# Antibody Fv design against a DUF4178 domain-containing protein

Target, a DUF4178 domain-containing protein from Synechococcales (residues unprefixed): MPQQRTLFNLQVGDVVQHLSRDWIVENTLVFDQEGFQWQEYYLRDGAEGVWLVVVDDDRIELSWMHQVPPEEVSVLFPLRDELVYQGIRYRLAEKGIANYRKTSRGSQQGGPCRFYDYAAPFDRVLSVEIYSASELLADSGEIEMCVGVRITPEALTLLPGDGRSVYS

Starting Fv (heavy chain H:, light chain L:, each numbered sequentially): VH: QVQLVQSGAEVKKPGSSVKVSCKASGGSLTRIVIHWVRQAPGQGLEWIGRIIVTLGNTNYNQKFKGRATITADKSTSTAYMELSSLRSEDTAVYYCARKQLISPELENYWGQGTLVTVSS VL: QIQLTQSPSSLSASVGDRVTITCSASSSVLYLYWYQQKPGKAPKAWIYYEDYLDSGVPSRFSGSGSGTDYTLTISSLQPEDFATYYCQQSNSSSSTFGGGTKVEIK

The predicted pose of the binder on its target:
């Protein structure tokens, strides 16, 4: 029987099974907005990476996200209440500023993150996260944009990592 | 529009407790924080604590830890703040403030206030 | 717990004056809010974060700052601006208010 893992306690090295593939947790991020917390996990299968976003807000909400190529990000600015990407019209659903703490193999980092979450029909989601070099400045930092879909917890199987190797 | 309606004014004896209610009408329940804040006559605002309504998580000002209890009833959209072992220094107007943490428009609404008078 | 120090605690000013109010935190804050309160009334949200005006707040109001030092500025004071202004910070475990700045008619 697998060790008891939940969507809220995944660690670097754990395995998420989805789409008939094993995805290894490479980074964990905990976001905090005035006491409200959620997680994002960067998962890898070889050279391919995806983000699993986990929010518990009366019910569990999951998103399976792929990073938008960096060269496509600048054409979407300035950010508006409506945004079109690859022919799909997204509407702004949520925005805010959170503190994040990122855990990777052998390191931790943190700071402010300004985020914009968009939605479109058929469970489509798009997120923009701005990791500014100065606190609260929205337009001067690193920008990460992802697109994906909402999924259900039943689509995933969670397995603990075998060893406690910090480095591979 | 969101409206916050608080329970009426109360006169209390030292050593007793008071429970103030704050009923919200309208608005989403997701990522809603209810803050409780008081203001003694002629004084500034003092934070008592908060609750994240959907999760039940609470945080308190250390000054009130052990005396203040904040709860919420999602089915009635009502938050409560109970303050025990009342003293004359607890005489104040008590406010609830509803803050929606995430929206296209940030929202921060305050109730009308509840005067609590503690007198012997 | 983060302490907020507002300066000045009070000021007297004339209509048309430029007014600046400061809020200094004992350590860096991310969520800073400004409120306006008139006598006998509940506070009203005024400025979110360093510079976002609440709906209906006149453009003569502005905010600025980051980290530990924040300001609220009124470019040309109007009669309706005479009030007490409070700053507030929130973090994952607590929140605090500044002591307030009372703006009075000279």
């Amino acid at each position: 029987m697998p060790q008891q893992r939940t969507l809220f306690n995944l660690q670097v090295g754990d395995v998420v099974q989805h789409l008939s593939r094993d995805w290894i947790v490479e980074n964990t991020l905990v976001f905090d907005q005035e006491g409200f917390q959620w997680q994002e996990y960067y998962l890898r299968d070889g050279a391919e990476g995806v983000w699993l976003v986990v929010v518990d807000d009366d019910r569990i909400e999951l998103s399976w996200m792929h990073q938008v190529p960096p060269e496509e990000v600048s054409v979407l600015f300035p950010l508006r209440d409506e945004l079109v990407y690859q022919g799909i019209r997204y509407r702004l659903a949520e925005k805010g500023i959170a503190n994040y703490r990122k855990t990777s193999r052998g390191s931790q980092q943190g700071g402010p993150c300004r985020f914009y979450d968009y939605a479109a029909p058929f469970d489509r989601v798009l997120s923009v996260e701005i990791y500014s070099a100065s606190e609260l400045l929205a337009d001067s930092g690193e920008i990460e944009m992802c697109v994906g879909v909402r999924i259900t917890p039943e689509a995933l199987t969670l397995l603990p990592g075998d060893g406690r190797s910090v480095y591979s | 529009q969101v409206q916050l309606v608080q329970s009426g004014a109360e006169v209390k004896k030292p050593g007793s407790s008071v429970k103030v209610s704050c009923k919200a009408s309208g608005g989403s329940l997701t990522r809603i924080v209810i803050h409780w804040v008081r203001q003694a006559p002629g004084q500034g605002l003092e934070w008592i604590g908060r609750i994240i309504v959907t999760l039940g998580n609470t945080n308190y000002n250390q000054k009130f830890k052990g005396r203040a209890t904040i709860t919420a009833d999602k089915s009635t959209s009502t938050a409560y703040m109970e303050l025990s072992s009342l003293r004359s220094e607890d005489t104040a107007v008590y406010y609830c403030a509803r803050k929606q943490l995430i929206s296209p428009e940030l929202e921060n609404y305050w109730g009308q206030g509840t005067l609590v008078t503690v007198s012997s | 717990q983060i302490q907020l120090t507002q300066s000045p605690s009070s000021l007297s000013a004339s209509v048309g004056d430029r007014v600046t109010i400061t809020c200094s935190a004992s350590s860096s804050v991310l969520y800073l809010y400004w409120y306006q309160q008139k006598p006998g009334k509940a506070p009203k949200a005024w400025i979110y974060y360093e510079d976002y005006l609440d709906s209906g707040v006149p453009s003569r109001f502005s905010g600025s700052g980051s980290g530990t030092d924040y300001t609220l500025t009124i470019s040309s004071l109007q009669p309706e601006d005479f009030a007490t202004y409070y700053c507030q910070q929130s973090n994952s475990s607590s929140s605090t208010f500044g002591g307030g700045t009372k703006v009075e008619i000279k």

All structures and binding effects here are computed predictions, not experimental measurements.

1. H:T30->S with H:S103->T is predicted to strengthen binding. In CDR-H1, H:S30 hydrogen-bonds to D57, which the threonine only rests against. In CDR-H3, H:T103 turns glancing contact with A93 and K95 into a backbone-to-backbone hydrogen bond with K95. Either new bond may contribute, and this mutant becomes the running best.

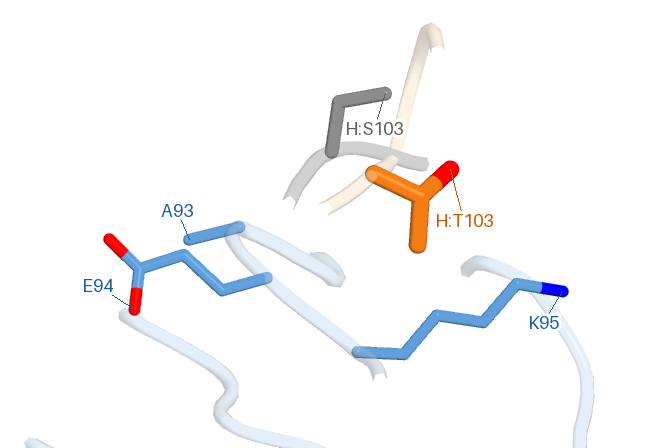
H:S103->T beside A93, E94 and K95, with the old side chain gray, the new one orange and target residues blue. Each close-up shows one of several predicted models, with close polar atoms joined by dashes; a bond that most other predictions lack is treated as absent in the text.

2. With L:L30->K, the modelled interaction gets much weaker. The CDR-L1 leucine lies against I97, A98 and P112, while the mutant has no reliable placement on the target. A charged side chain probably suits this nonpolar patch poorly. Leucine stays.

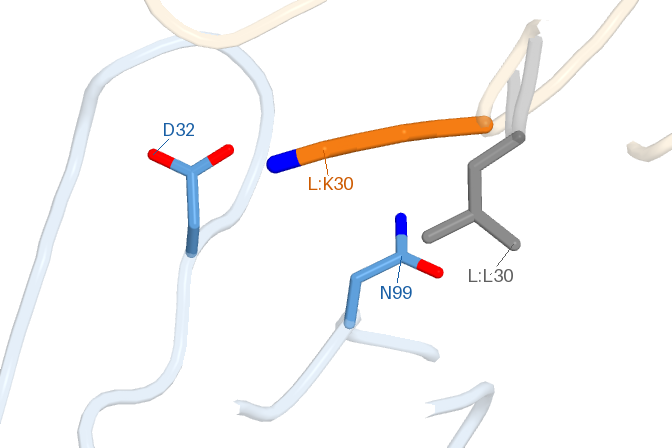
L:L30->K near D32 and N99, with the old binder overlaid on the new pose.

3. L:Y31->H with L:S90->D is predicted to weaken binding greatly. L:Y31 in CDR-L1 contacts Q33, E34 and I97 and hydrogen-bonds to the D32 and I97 backbones; L:S90 in CDR-L3 hydrogen-bonds to E34. The mutant's pose is uncertain. Aspartate could repel E34, but its effect cannot be separated from the histidine's. Neither is kept.

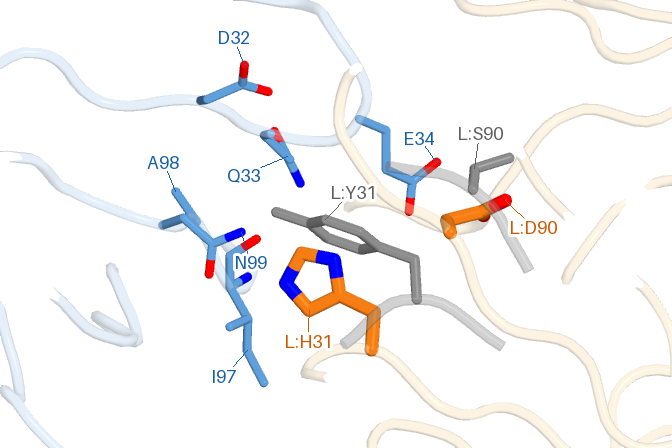
L:Y31->H and L:S90->D with D32, Q33, E34 and I97.

4. Combining H:R31->H, H:L101->I and L:Y49->F makes the modelled interaction far weaker. H:R31 in CDR-H1 forms a salt bridge with E94 and leans on F36 and W38. H:L101 in CDR-H3 meets Q33 and E34, while L:Y49 in CDR-L2 only grazes Q33. The new contacts cannot be assigned reliably, though losing the arginine's charge is a plausible cost. The running best stands.

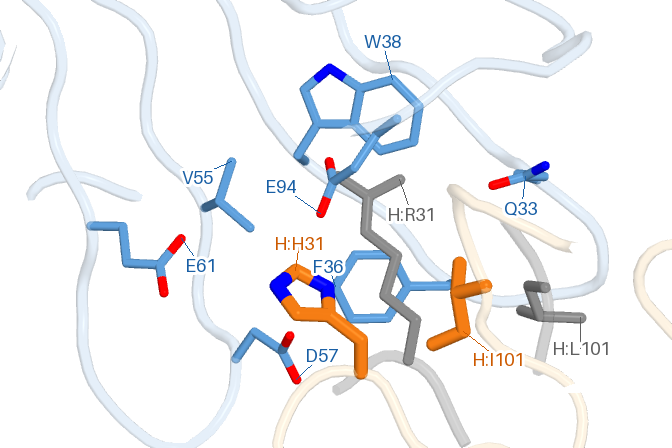
H:R31->H and H:L101->I among Q33, F36, W38, D57 and E94.

5. For H:R31->F with H:R50->K, predicted binding weakens sharply, and no dependable pose emerges. Phenylalanine cannot form the E94 salt bridge, and the shorter lysine may miss the hydrogen bond from H:R50 in CDR-H2 to the E34 backbone. Either could be responsible; both arginines stay.

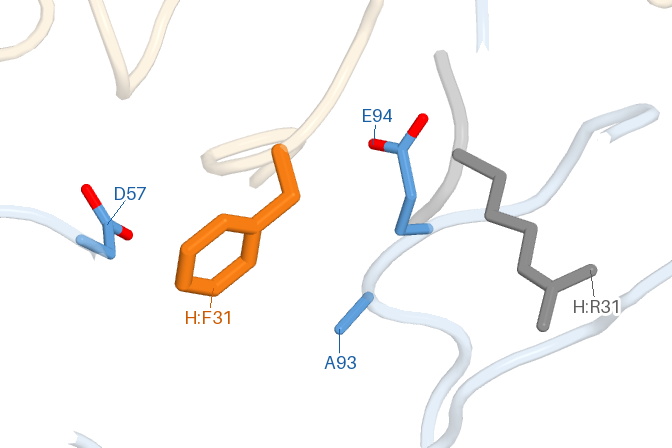
H:R31->F near D57, A93 and E94, with the old binder overlaid on the new pose.

6. Combining H:L101->Y, H:I102->R and L:Y31->W makes the modelled interaction far stronger. H:Y101 adds F36 contact and a hydrogen bond to the E34 backbone, while the backbone bond to Q33 passes to H:R102. That arginine keeps isoleucine's E94 and F115 contacts, reaches F36 and W38, and forms salt bridges with E94 and D117. L:W31 retains the bond to the I97 backbone, loses the one to D32, and spreads over D32 and A98. Arginine seems well matched to a site both aromatic and acidic, but no replacement is tested alone. All three carry forward.

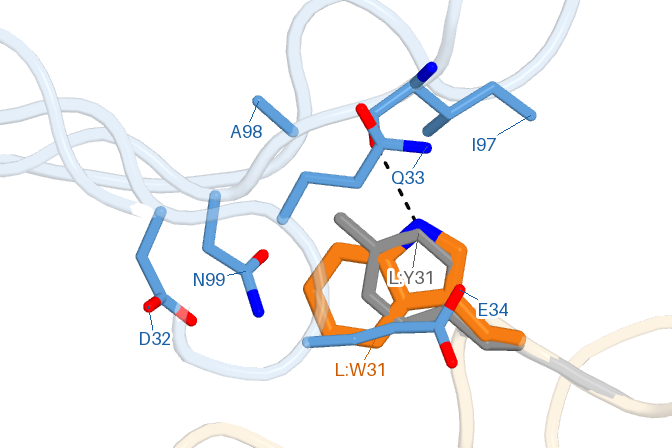
L:Y31->W beside D32, Q33, E34, I97 and A98.

7. H:Y101->M strengthens predicted binding. Methionine still lies against Q33, E34 and F36 but gives up the hydrogen bond to the E34 backbone, while neighbouring H:R102 gains a backbone-to-backbone bond with K95. A flexible side chain may let CDR-H3 settle better against that strand. This mutant is the new running best.

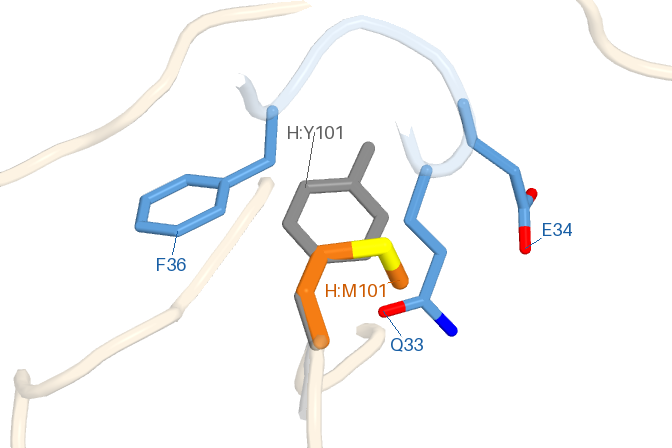
H:Y101->M with Q33, E34 and F36.

8. The pair H:R31->Y and H:T54->P gives a weaker modelled interaction. Tyrosine contacts F36 and V55 and hydrogen-bonds to E94, but forfeits salt bridges with D57, E61 and E94. Proline in CDR-H2 loses threonine's hydrogen bond to D57. The new packing apparently fails to repay these polar losses, and the pair is dropped.

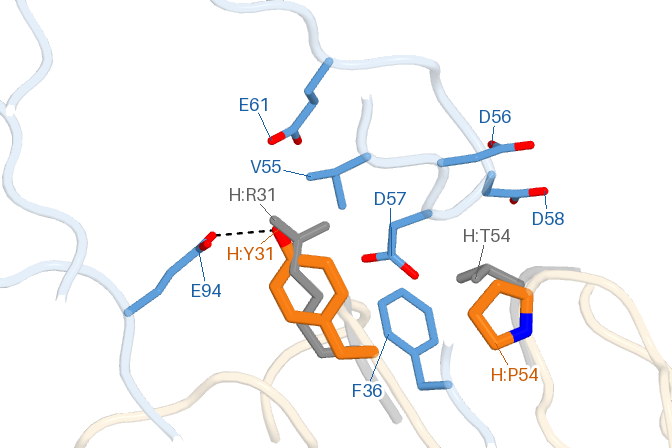
H:R31->Y and H:T54->P among F36, V55, D57, E61 and E94.

9. Together, H:L55->Y, H:K99->H and L:S93->T are predicted to weaken binding greatly. In CDR-H2, H:Y55 trades leucine's D56 and D57 contacts for F36 and a hydrogen bond to the Q37 backbone, and H:T54 loses its bond to D57. In CDR-H3, H:H99 only brushes E34, where lysine forms a salt bridge. Neither L:S93 nor L:T93 in CDR-L3 engages the target steadily, so the heavy-chain replacements are the likelier cause. None is kept.

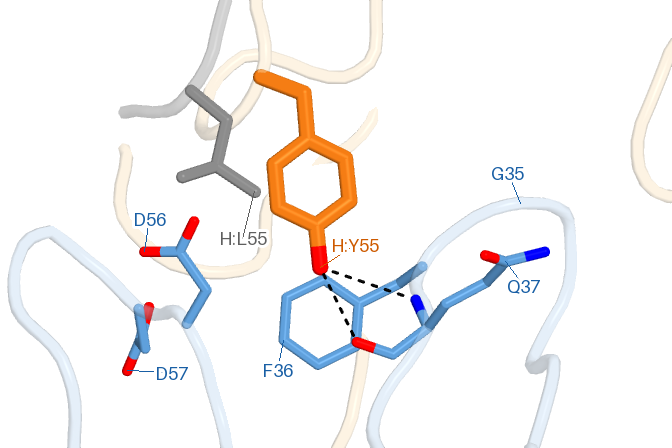
H:L55->Y near F36, Q37, D56 and D57.

10. With H:M101->Y and L:N91->S, the modelled interaction gets weaker. Tyrosine regains its bond to the E34 backbone while H:R102 loses its bond to K95, reversing mutant 7. Both L:N91 and L:S91 in CDR-L3 merely skim the target, which points to the tyrosine as the cost. The running best is unchanged.

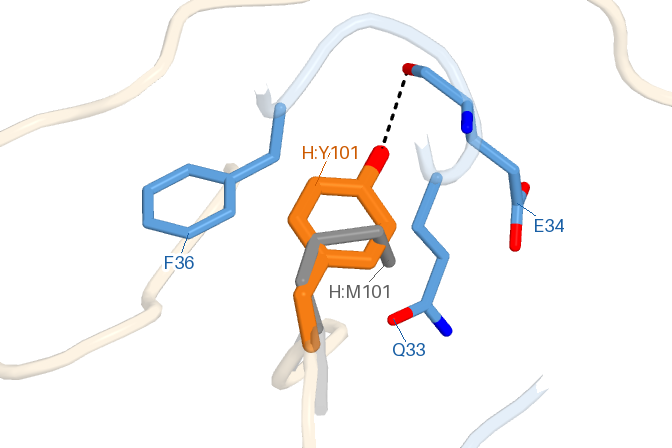
H:M101->Y with Q33, E34 and F36.

11. H:R31->K with L:Y33->H leaves predicted binding about the same. Lysine preserves the salt bridges with D57, E61 and E94, suggesting that charge matters more here than arginine's shape. In CDR-L1, histidine keeps tyrosine's hydrogen bond to E34 without its packing. The H:R102 bond to K95 disappears, so that bond alone probably does not explain methionine's advantage. The mutant is not adopted.

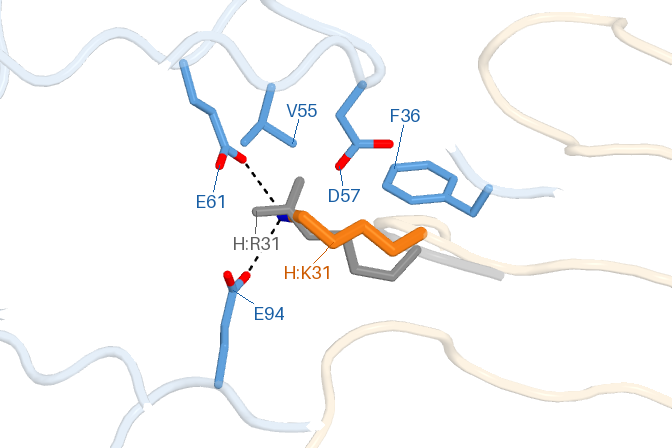
H:R31->K among F36, D57, E61 and E94.

12. After L:W31->K, the modelled interaction is about as strong as before. Of tryptophan's broad contacts, lysine keeps only I97, and it sits near the like-charged R114. L:S90 also loses its bond to E34. New contacts of L:L30 with A98 and L:S92 with D32 may compensate, but the contacts do not really explain this tolerance. Tryptophan stays.

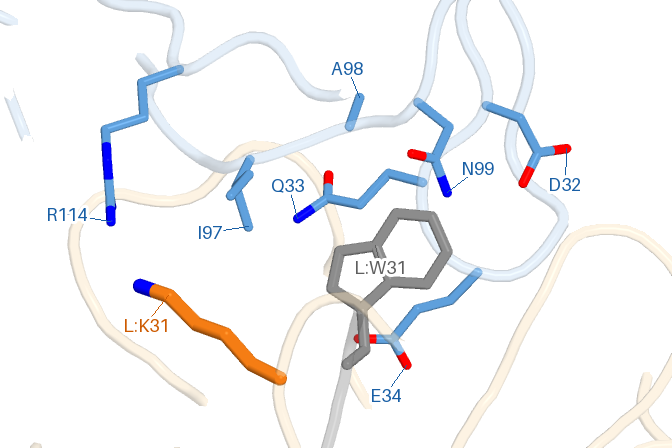
L:W31->K near D32, E34, I97, A98 and R114.

13. L:Y33->R makes little difference to predicted binding. A salt bridge with E34 replaces tyrosine's hydrogen bond and packing there. The exchange may be even because H:K99 already offers E34 a positive partner. The running best keeps tyrosine.

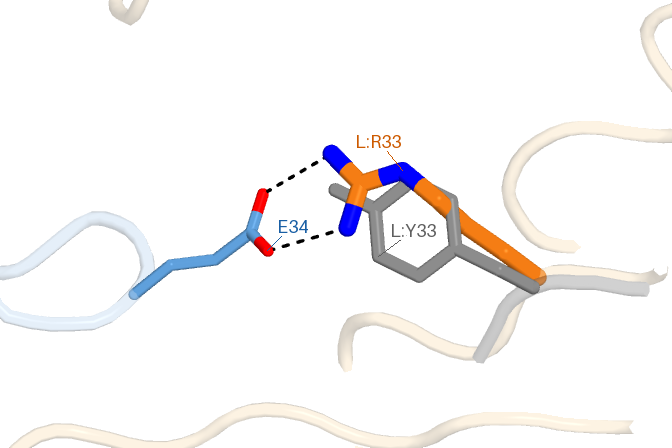
L:Y33->R beside E34.

14. With L:N91->T, the modelled interaction holds roughly steady. Asparagine grazes D32, E34 and G35, and threonine grazes only E34 and G35, so this position probably contributes little. The replacement is not carried forward.

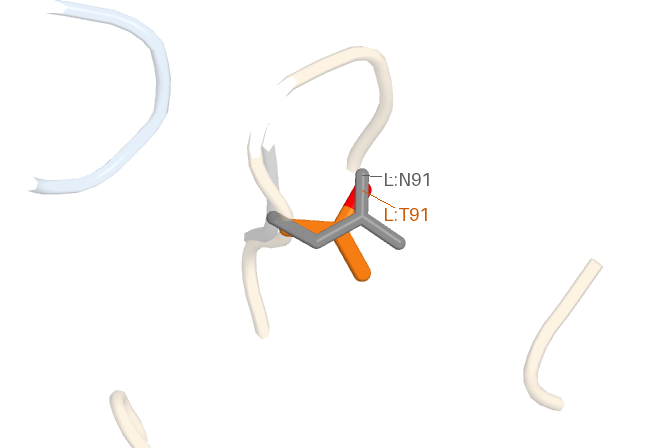
L:N91->T, with no target residue close enough to be drawn.

The overall best is mutant 7, which carries H:T30->S, H:L101->M, H:I102->R, H:S103->T and L:Y31->W. It is predicted to bind far more strongly than the starting design, and its interface is modelled with confidence.

Final Fv: VH: QVQLVQSGAEVKKPGSSVKVSCKASGGSLSRIVIHWVRQAPGQGLEWIGRIIVTLGNTNYNQKFKGRATITADKSTSTAYMELSSLRSEDTAVYYCARKQMRTPELENYWGQGTLVTVSS VL: QIQLTQSPSSLSASVGDRVTITCSASSSVLWLYWYQQKPGKAPKAWIYYEDYLDSGVPSRFSGSGSGTDYTLTISSLQPEDFATYYCQQSNSSSSTFGGGTKVEIK

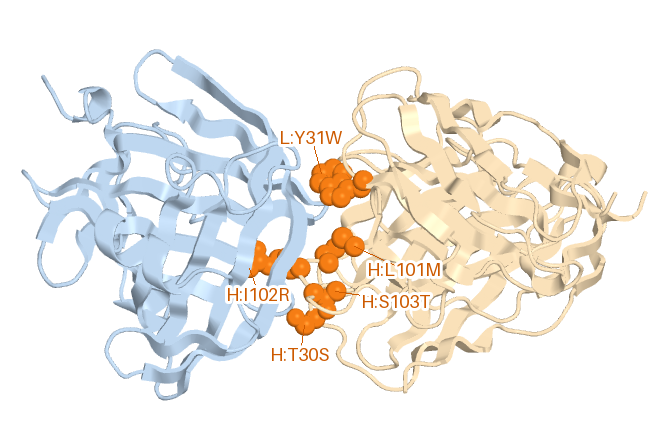
The final complex, with the target pale blue, the binder pale orange and side chains that differ from the start as orange spheres.

Against this target, the predictions favor positive side chains facing the acidic residues: arginine or lysine at H:31 for D57, E61 and E94, H:R102 for E94 and D117, and H:K99 for E34. They also favor hydrogen-bond donors around E34 (H:R50, L:S90, and tyrosine, histidine or arginine at L:33) and D57 (H:S30, H:T54). For packing, flexible H:M101 is preferred to tyrosine against Q33, E34 and F36, and nonpolar L:L30 suits I97 and P112. L:31 accepts tryptophan or lysine, and L:91 asparagine or threonine.

The clearest replacement to avoid is lysine at L:30. Removing the charge at H:31 or H:99, or placing an acid beside E34, also accompanies weaker predicted binding, although that evidence comes only from combined replacements.